# Antibody edits at the surface of an acyl carrier protein

Target, an acyl carrier protein from Actinomycetes: MEREEVVTALEKALTEVLDQPVHDLKGDTRLFEDLHLDSTTALETLMALEDTIGLEVDPEELDADDFETVDKFTDFVLKAKA

Starting Fv (chains H: and L:, each numbered sequentially; unprefixed residues are the target's): VH: QVQLQESGPGLVKPSETLSLTCTVSGGSISKIFDFWGWIRQPPGKGLEWIGSIFGIPSTYYNPSLKSRVTISVDTSKNQFSLKMNSMTAADTAVYYCARQKLTYIKGGKSRTVIFVDYWGQGTLVTVSS VL: QSALTQPPSVSGAPGQRVAISCTGSSANTRLGDPSHWYQQLPRTAPKLLIYGGDERPSGVPDRFSGSQSGTSASLVITGLQPEDEADYFCQSSDSKGKVMVFGTGTKVTVL

Every structure and outcome here is computed, and none is measured.

## CDR-H3 and CDR-H2 along D38 to M47

Problem: What is the predicted binding consequence of H:L102S?

Solution: Reduced binding, so the starting design remains the incumbent. H:L102, in CDR-H3, lies against S39 and L43 on a target helix. With serine, the complex cannot be modelled reliably. A small polar side chain probably leaves the greasy L43 poorly covered.

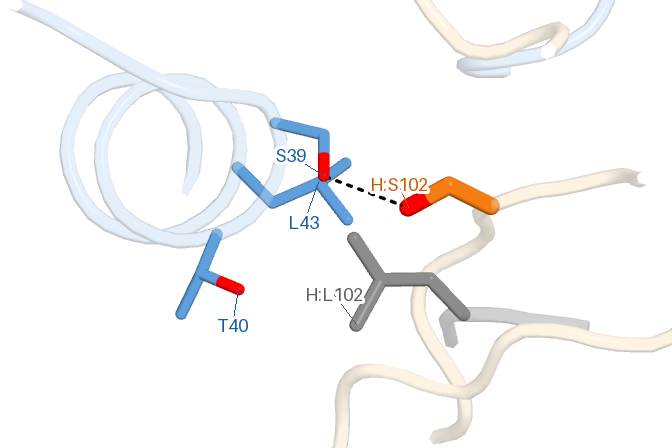
H:L102S beside S39, T40 and L43, with old side chains gray, new ones orange and target residues blue. These views use one predicted model apiece and draw its polar contacts as dashes; some don't hold up in repeat predictions, and the text doesn't count them.

Problem: Does H:S58G+H:L102I weaken the interaction?

Solution: No, it is predicted to be essentially unaffected, and the incumbent stays. Glycine gives up a marginal CDR-H2 contact with D38. Isoleucine keeps S39 and L43 and adds T40, while H:K31 gains a hydrogen bond to the E60 backbone. Retaining hydrophobic bulk may explain the tolerance.

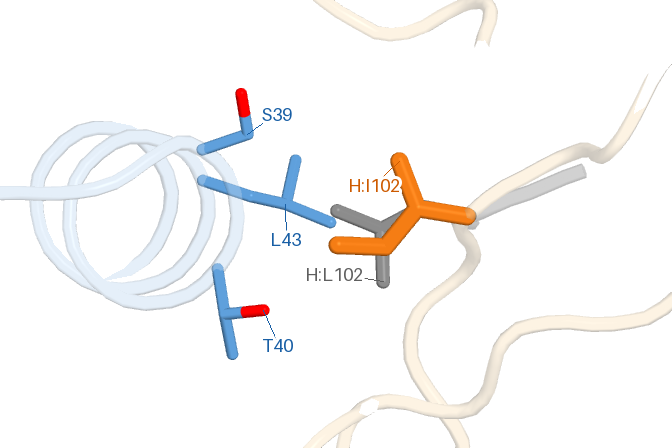
H:L102I with S39, T40 and L43.

Problem: Does H:Y60L compromise recognition of the target?

Solution: No, predicted recognition is unaffected, and the edit is not kept. H:Y60, in CDR-H2, hydrogen-bonds to D38, whereas leucine makes no lasting contact. That bond seems dispensable, perhaps because water can replace it.

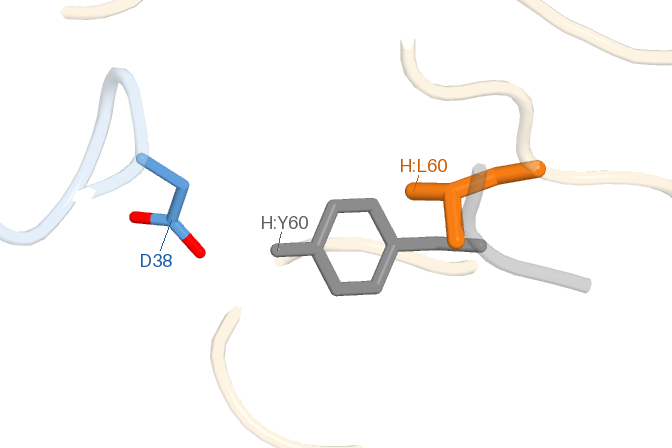
H:Y60L with D38.

Problem: What does H:Y60N+H:Y104D do to binding?

Solution: Predicted binding is reduced, and both edits are dropped. Asparagine loses the bond to D38. Aspartate in CDR-H3 still touches M47, but the H:K106 salt bridge to E50 disappears, although H:K31 gains a bond to the E60 backbone. Since H:Y60 was replaceable before, the new negative charge near an acidic surface is the likelier cause.

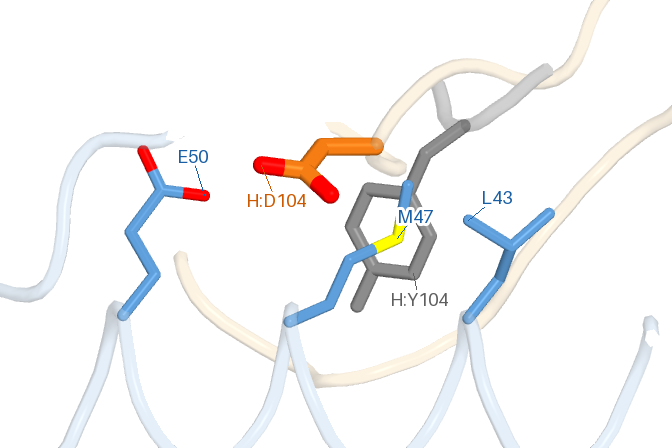
H:Y104D with L43, M47 and E50.

## The L43 patch and its rim

Problem: Does H:I32L+H:Y104F weaken the interaction?

Solution: No, the modelled interaction is about the same, and the incumbent stands. In CDR-H1, leucine keeps the backbone hydrogen bond to S39 and trades contact with A64 for D63 and F67. Phenylalanine holds M47 and adds L43, suggesting that the tyrosine hydroxyl matters little here.

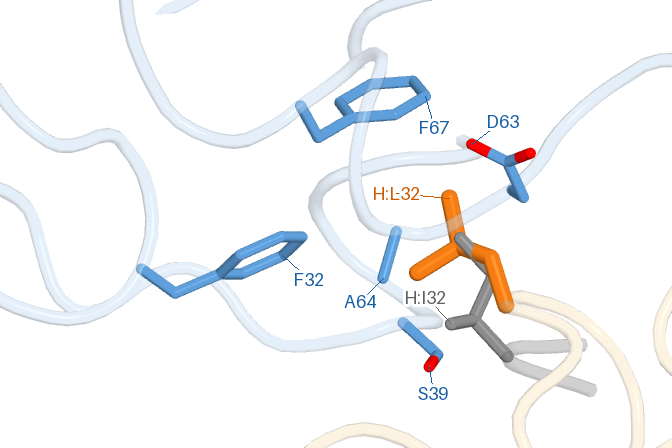
H:I32L with F32, S39, D63, A64 and F67.

Problem: Does H:F33H compromise recognition?

Solution: Yes, predicted recognition is compromised, and phenylalanine stays. H:F33, in CDR-H1, nestles among S39, L43, L46, P59 and L62. Histidine yields no dependable binding arrangement, plausibly because its smaller, polar ring suits this largely hydrophobic pocket poorly.

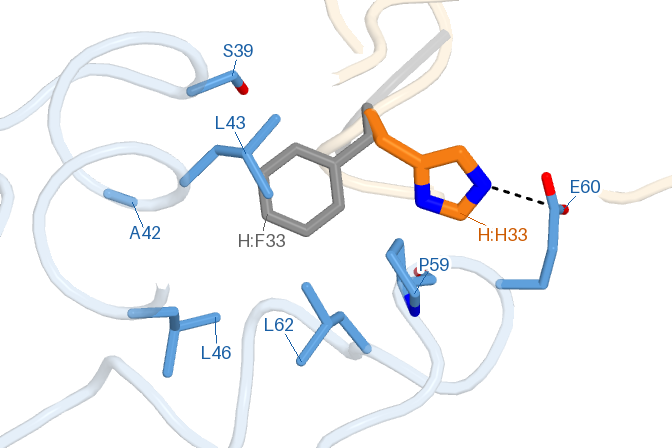
H:F33H among S39, L43, L46, P59 and L62.

Problem: How does H:T103I+H:T112S affect binding?

Solution: Predicted binding is unaltered, and neither CDR-H3 edit is kept. H:103 only grazes L43 as either residue. H:T112 rests against L43, whereas serine merely brushes T40 and E44. The bridge from H:K106 to E50 also goes, so these contacts appear secondary.

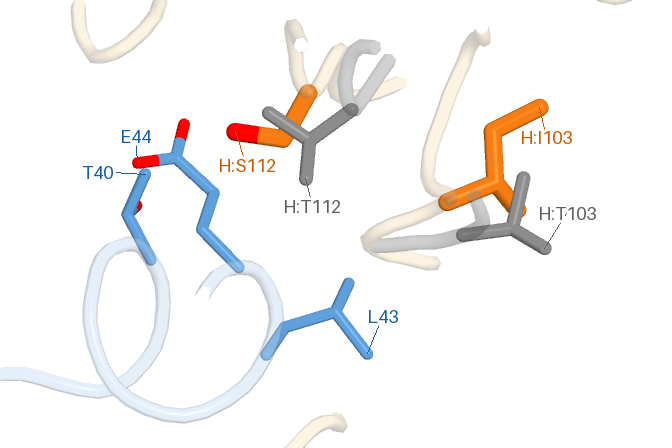
H:T103I+H:T112S with T40, L43 and E44.

Problem: Does H:T103A weaken the interaction?

Solution: No, it is computed to be essentially unaffected, leaving the incumbent in place. Alanine skims L43 as threonine does. Elsewhere, H:T112 moves from L43 to T40, H:F33 loses L62, and H:K31 bonds to the E60 backbone. Side-chain size at H:103 seems unimportant.

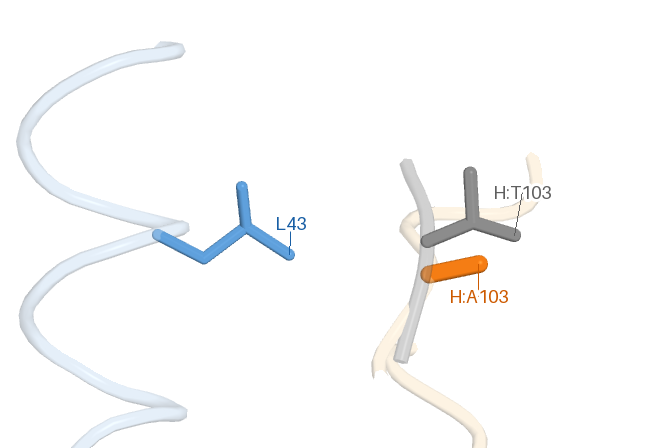
H:T103A with L43.

Problem: Does L:K98H compromise recognition?

Solution: No, modelled recognition is unaffected, and the edit is set aside. L:K98, in CDR-L3, forms a salt bridge with D38, while the mostly neutral histidine finds no stable partner. As with H:Y60, this polar link to D38 appears to contribute little.

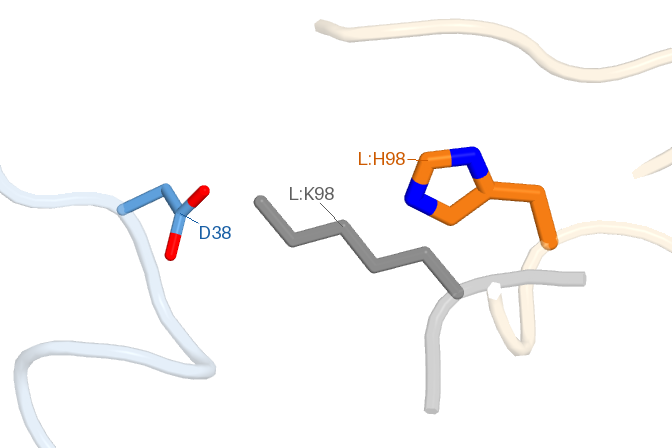
L:K98H with D38.

Problem: What is the binding consequence of H:F33Y+H:T112R?

Solution: Greatly reduced binding is predicted, and both edits are discarded. Both original residues touch L43, and the variant cannot be placed on the target with confidence. A hydroxyl in the hydrophobic pocket or a long, charged arginine beside L43 could be responsible; the pair does not separate them.

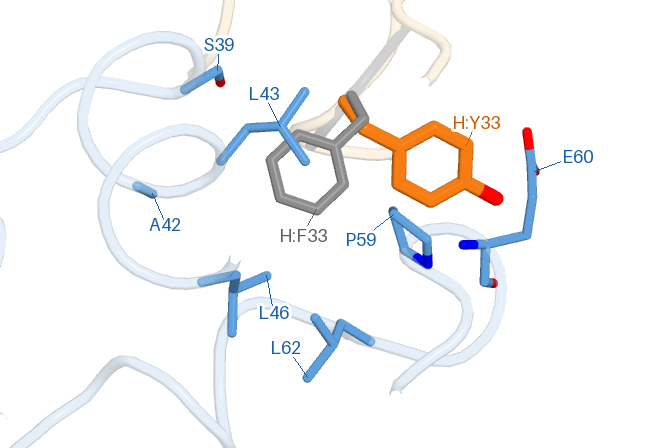
H:F33Y, laid onto the incumbent's pose, among S39, L43, L46, P59 and L62.

## CDR-H1 and CDR-H2 around target F32 and A64

Problem: Does H:F54W+H:G55N weaken the interaction?

Solution: No, the interaction is predicted to tighten, and this variant becomes the incumbent. In CDR-H2, H:F54 touches only S39, whereas tryptophan also reaches F32 and D38. H:I32 loses its backbone bond to S39. The broader ring plausibly covers more surface. H:55 has no persistent target contact before or after, but asparagine could still help by shaping the loop.

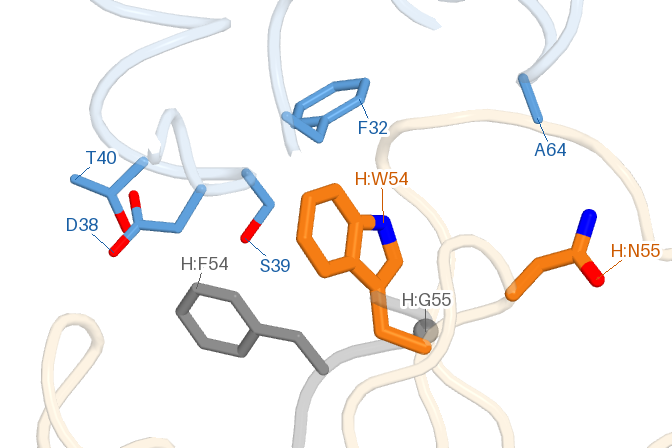
H:F54W+H:G55N with F32, D38, S39, T40 and A64.

Problem: Does H:F33H+H:L102T compromise recognition?

Solution: Yes, predicted recognition is severely compromised, and the incumbent holds. H:F33 now sits among A42, L43, L46 and P59, with H:L102 against S39 and L43. Making both smaller and more polar leaves no trustworthy model of the complex, consistent with the earlier polar edits at each position.

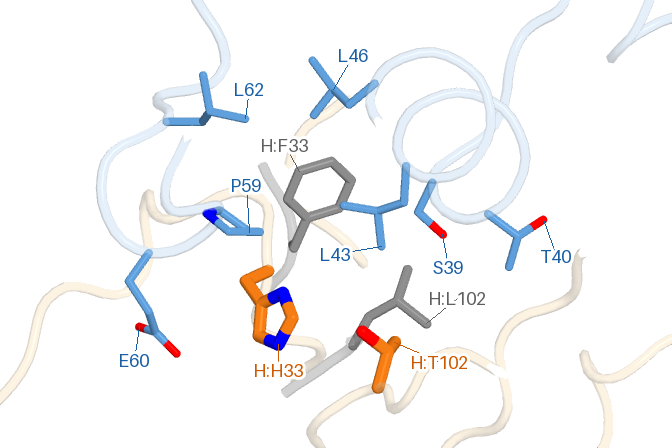
H:F33H+H:L102T with S39, L43, L46, P59 and L62.

Problem: What does H:I32F do to binding?

Solution: Predicted binding is reduced, so the edit is dropped. H:I32 touches L62, D63, A64 and F67. Phenylalanine keeps these, adds target F32 and A42, and forms a backbone bond with L62, while H:T112 gains T40. However, H:W54 loses D38 and H:K101 no longer rests against E60. The ring may displace its neighbours, so extra contacts need not mean a better fit.

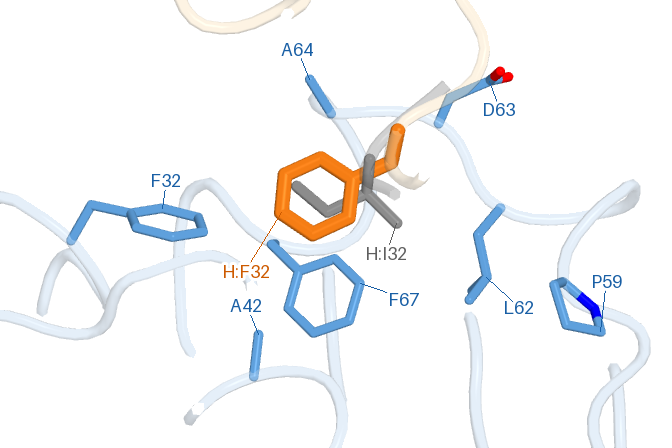
H:I32F with target F32, A42, L62, D63, A64 and F67.

Problem: Does H:S30T+H:I32L weaken the interaction?

Solution: No, the modelled interaction tightens, giving a new incumbent. Threonine preserves the backbone hydrogen bond from H:30 to A64. Leucine keeps L62, A64 and F67, exchanges D63 for F32, and adds a backbone bond with L62. It may fit without the bulk of a ring. Yet H:I32L brought no gain alongside H:Y104F earlier, so H:T30 or the altered CDR-H2 may matter too.

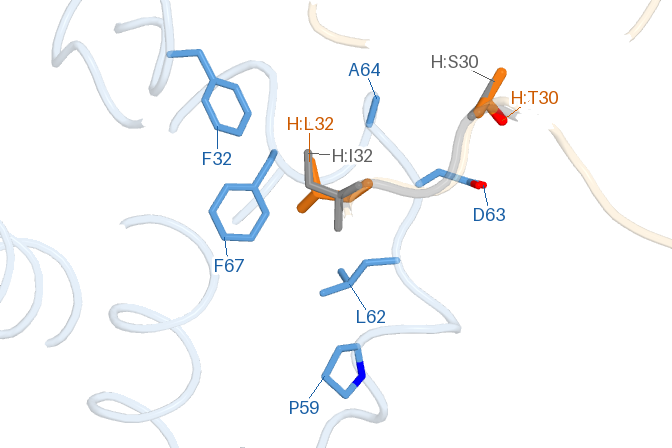
H:S30T+H:I32L with F32, L62, D63, A64 and F67.

Problem: Does H:I56Y+H:L102I compromise recognition?

Solution: Yes, recognition is predicted to suffer, and neither edit survives. Tyrosine in CDR-H2 touches F32 and A64, just as H:I56 does. H:I102 keeps S39 but swaps L43 for T40; H:T112 also gains T40, and H:Y104 loses a hydrogen bond to E50. H:L102I was tolerated earlier when it still reached L43, so either that loss or the bulkier tyrosine may be the cause.

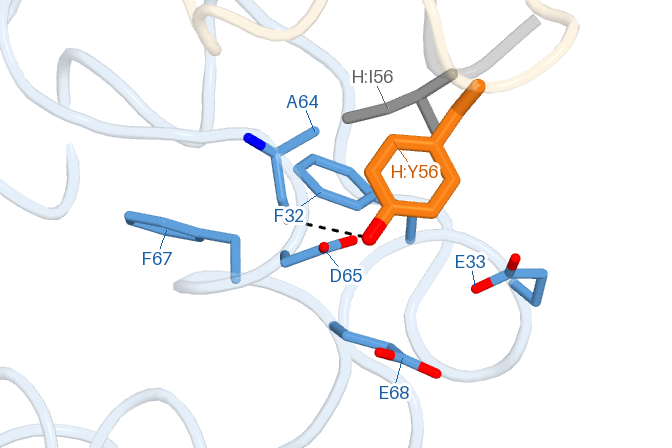
H:I56Y with F32, E33, A64, D65, F67 and E68.

## CDR-H1 along P59 to A64

Problem: What is the binding consequence of H:D34F?

Solution: Enhanced binding is predicted, and the variant takes over as incumbent. H:D34 has no regular partner on the target, whereas phenylalanine lies against E60. H:K31 gains a bond to the E61 backbone, though H:Y104 loses its bond to E50 and H:T112 leaves L43. Removing a negative charge near E60 and E61 probably helps, as may the added ring surface.

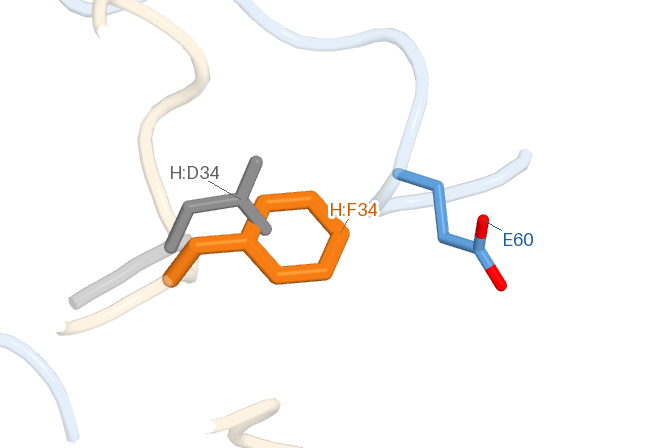
H:D34F with E60.

Problem: Does H:L32D+H:Y104F weaken the interaction?

Solution: Yes, the predicted weakening is large, and the incumbent is retained. Aspartate keeps only A64, giving up F32, F67 and L62, including the backbone bond. The binder shifts: H:F104 adds P59 and L62 to L43 and M47, and H:F33 reaches S39, A64 and F67. H:T30 loses its bonds to D63 and A64, and H:K31 its bond to E61. H:Y104F was tolerated in an earlier pair, so a charge in the hydrophobic H:32 site is the main suspect.

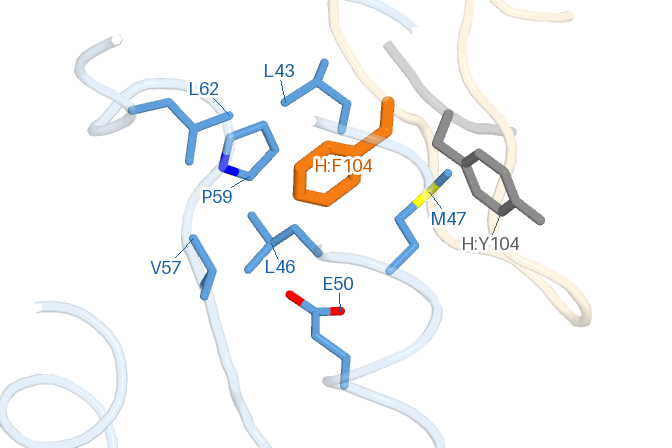
H:Y104F with L43, L46, M47, P59 and L62.

Problem: Does H:F33V compromise recognition?

Solution: Yes, computed recognition is compromised, and phenylalanine remains. H:F33 touches A42, L43, P59 and L62, while valine reaches only P59 and E60. H:L32 trades F32 for A42, H:Y104 gains E44, and L:K96 loses D38, salt bridge included. Valine is hydrophobic but apparently too short to fill the pocket.

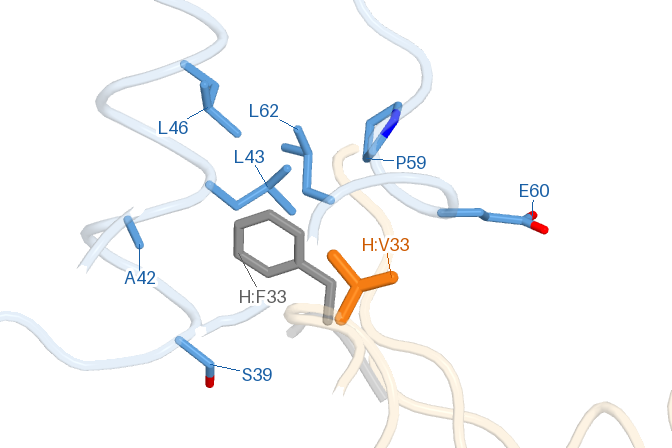
H:F33V among A42, L43, P59, E60 and L62.

## The whole interface

The best design carries H:S30T+H:I32L+H:D34F+H:F54W+H:G55N. It is predicted to bind far better than the start, with a confidently modelled interface.

Final sequence: VH: QVQLQESGPGLVKPSETLSLTCTVSGGSITKLFFFWGWIRQPPGKGLEWIGSIWNIPSTYYNPSLKSRVTISVDTSKNQFSLKMNSMTAADTAVYYCARQKLTYIKGGKSRTVIFVDYWGQGTLVTVSS VL: QSALTQPPSVSGAPGQRVAISCTGSSANTRLGDPSHWYQQLPRTAPKLLIYGGDERPSGVPDRFSGSQSGTSASLVITGLQPEDEADYFCQSSDSKGKVMVFGTGTKVTVL

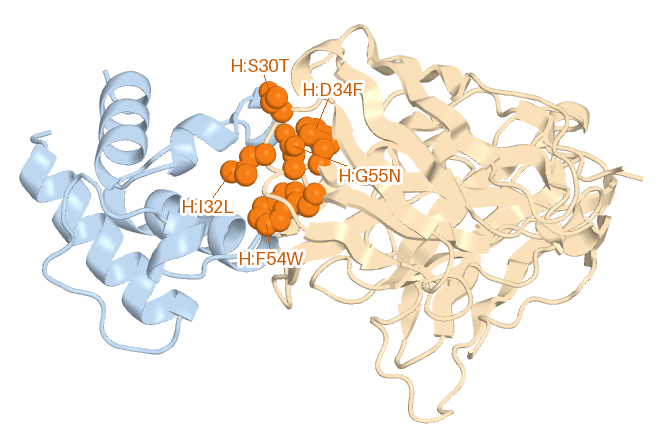
The final complex, with the target pale blue, the binder pale orange and side chains that differ from the start as orange spheres.

The predictions favor a hydrophobic centre. H:33 does best as phenylalanine, against A42, L43, P59 and L62. H:32 suits leucine, against F32, L62, A64 and F67, and H:102 suits a leucine-sized hydrophobic side chain covering L43. Tryptophan at H:54, favored together with H:N55, spans F32, D38 and S39. Beside it, H:I56 meets F32 and A64, while an aromatic ring at H:104 covers L43 and M47.

At the acidic rim, the models prefer phenylalanine to aspartate at H:34. H:T30 bonds to D63 and A64, and lysines H:K31, H:K101, H:K106 and L:K96 pair with acidic residues, although the edits never test these lysines directly. H:Y60, H:T103 and L:K98 tolerate change.

The predictions argue against smaller or more polar residues at H:33 and H:102, and against phenylalanine at H:32. With less certainty, because the edits came in pairs, they also disfavor aspartate at H:32 or H:104, tyrosine at H:56 and arginine at H:112.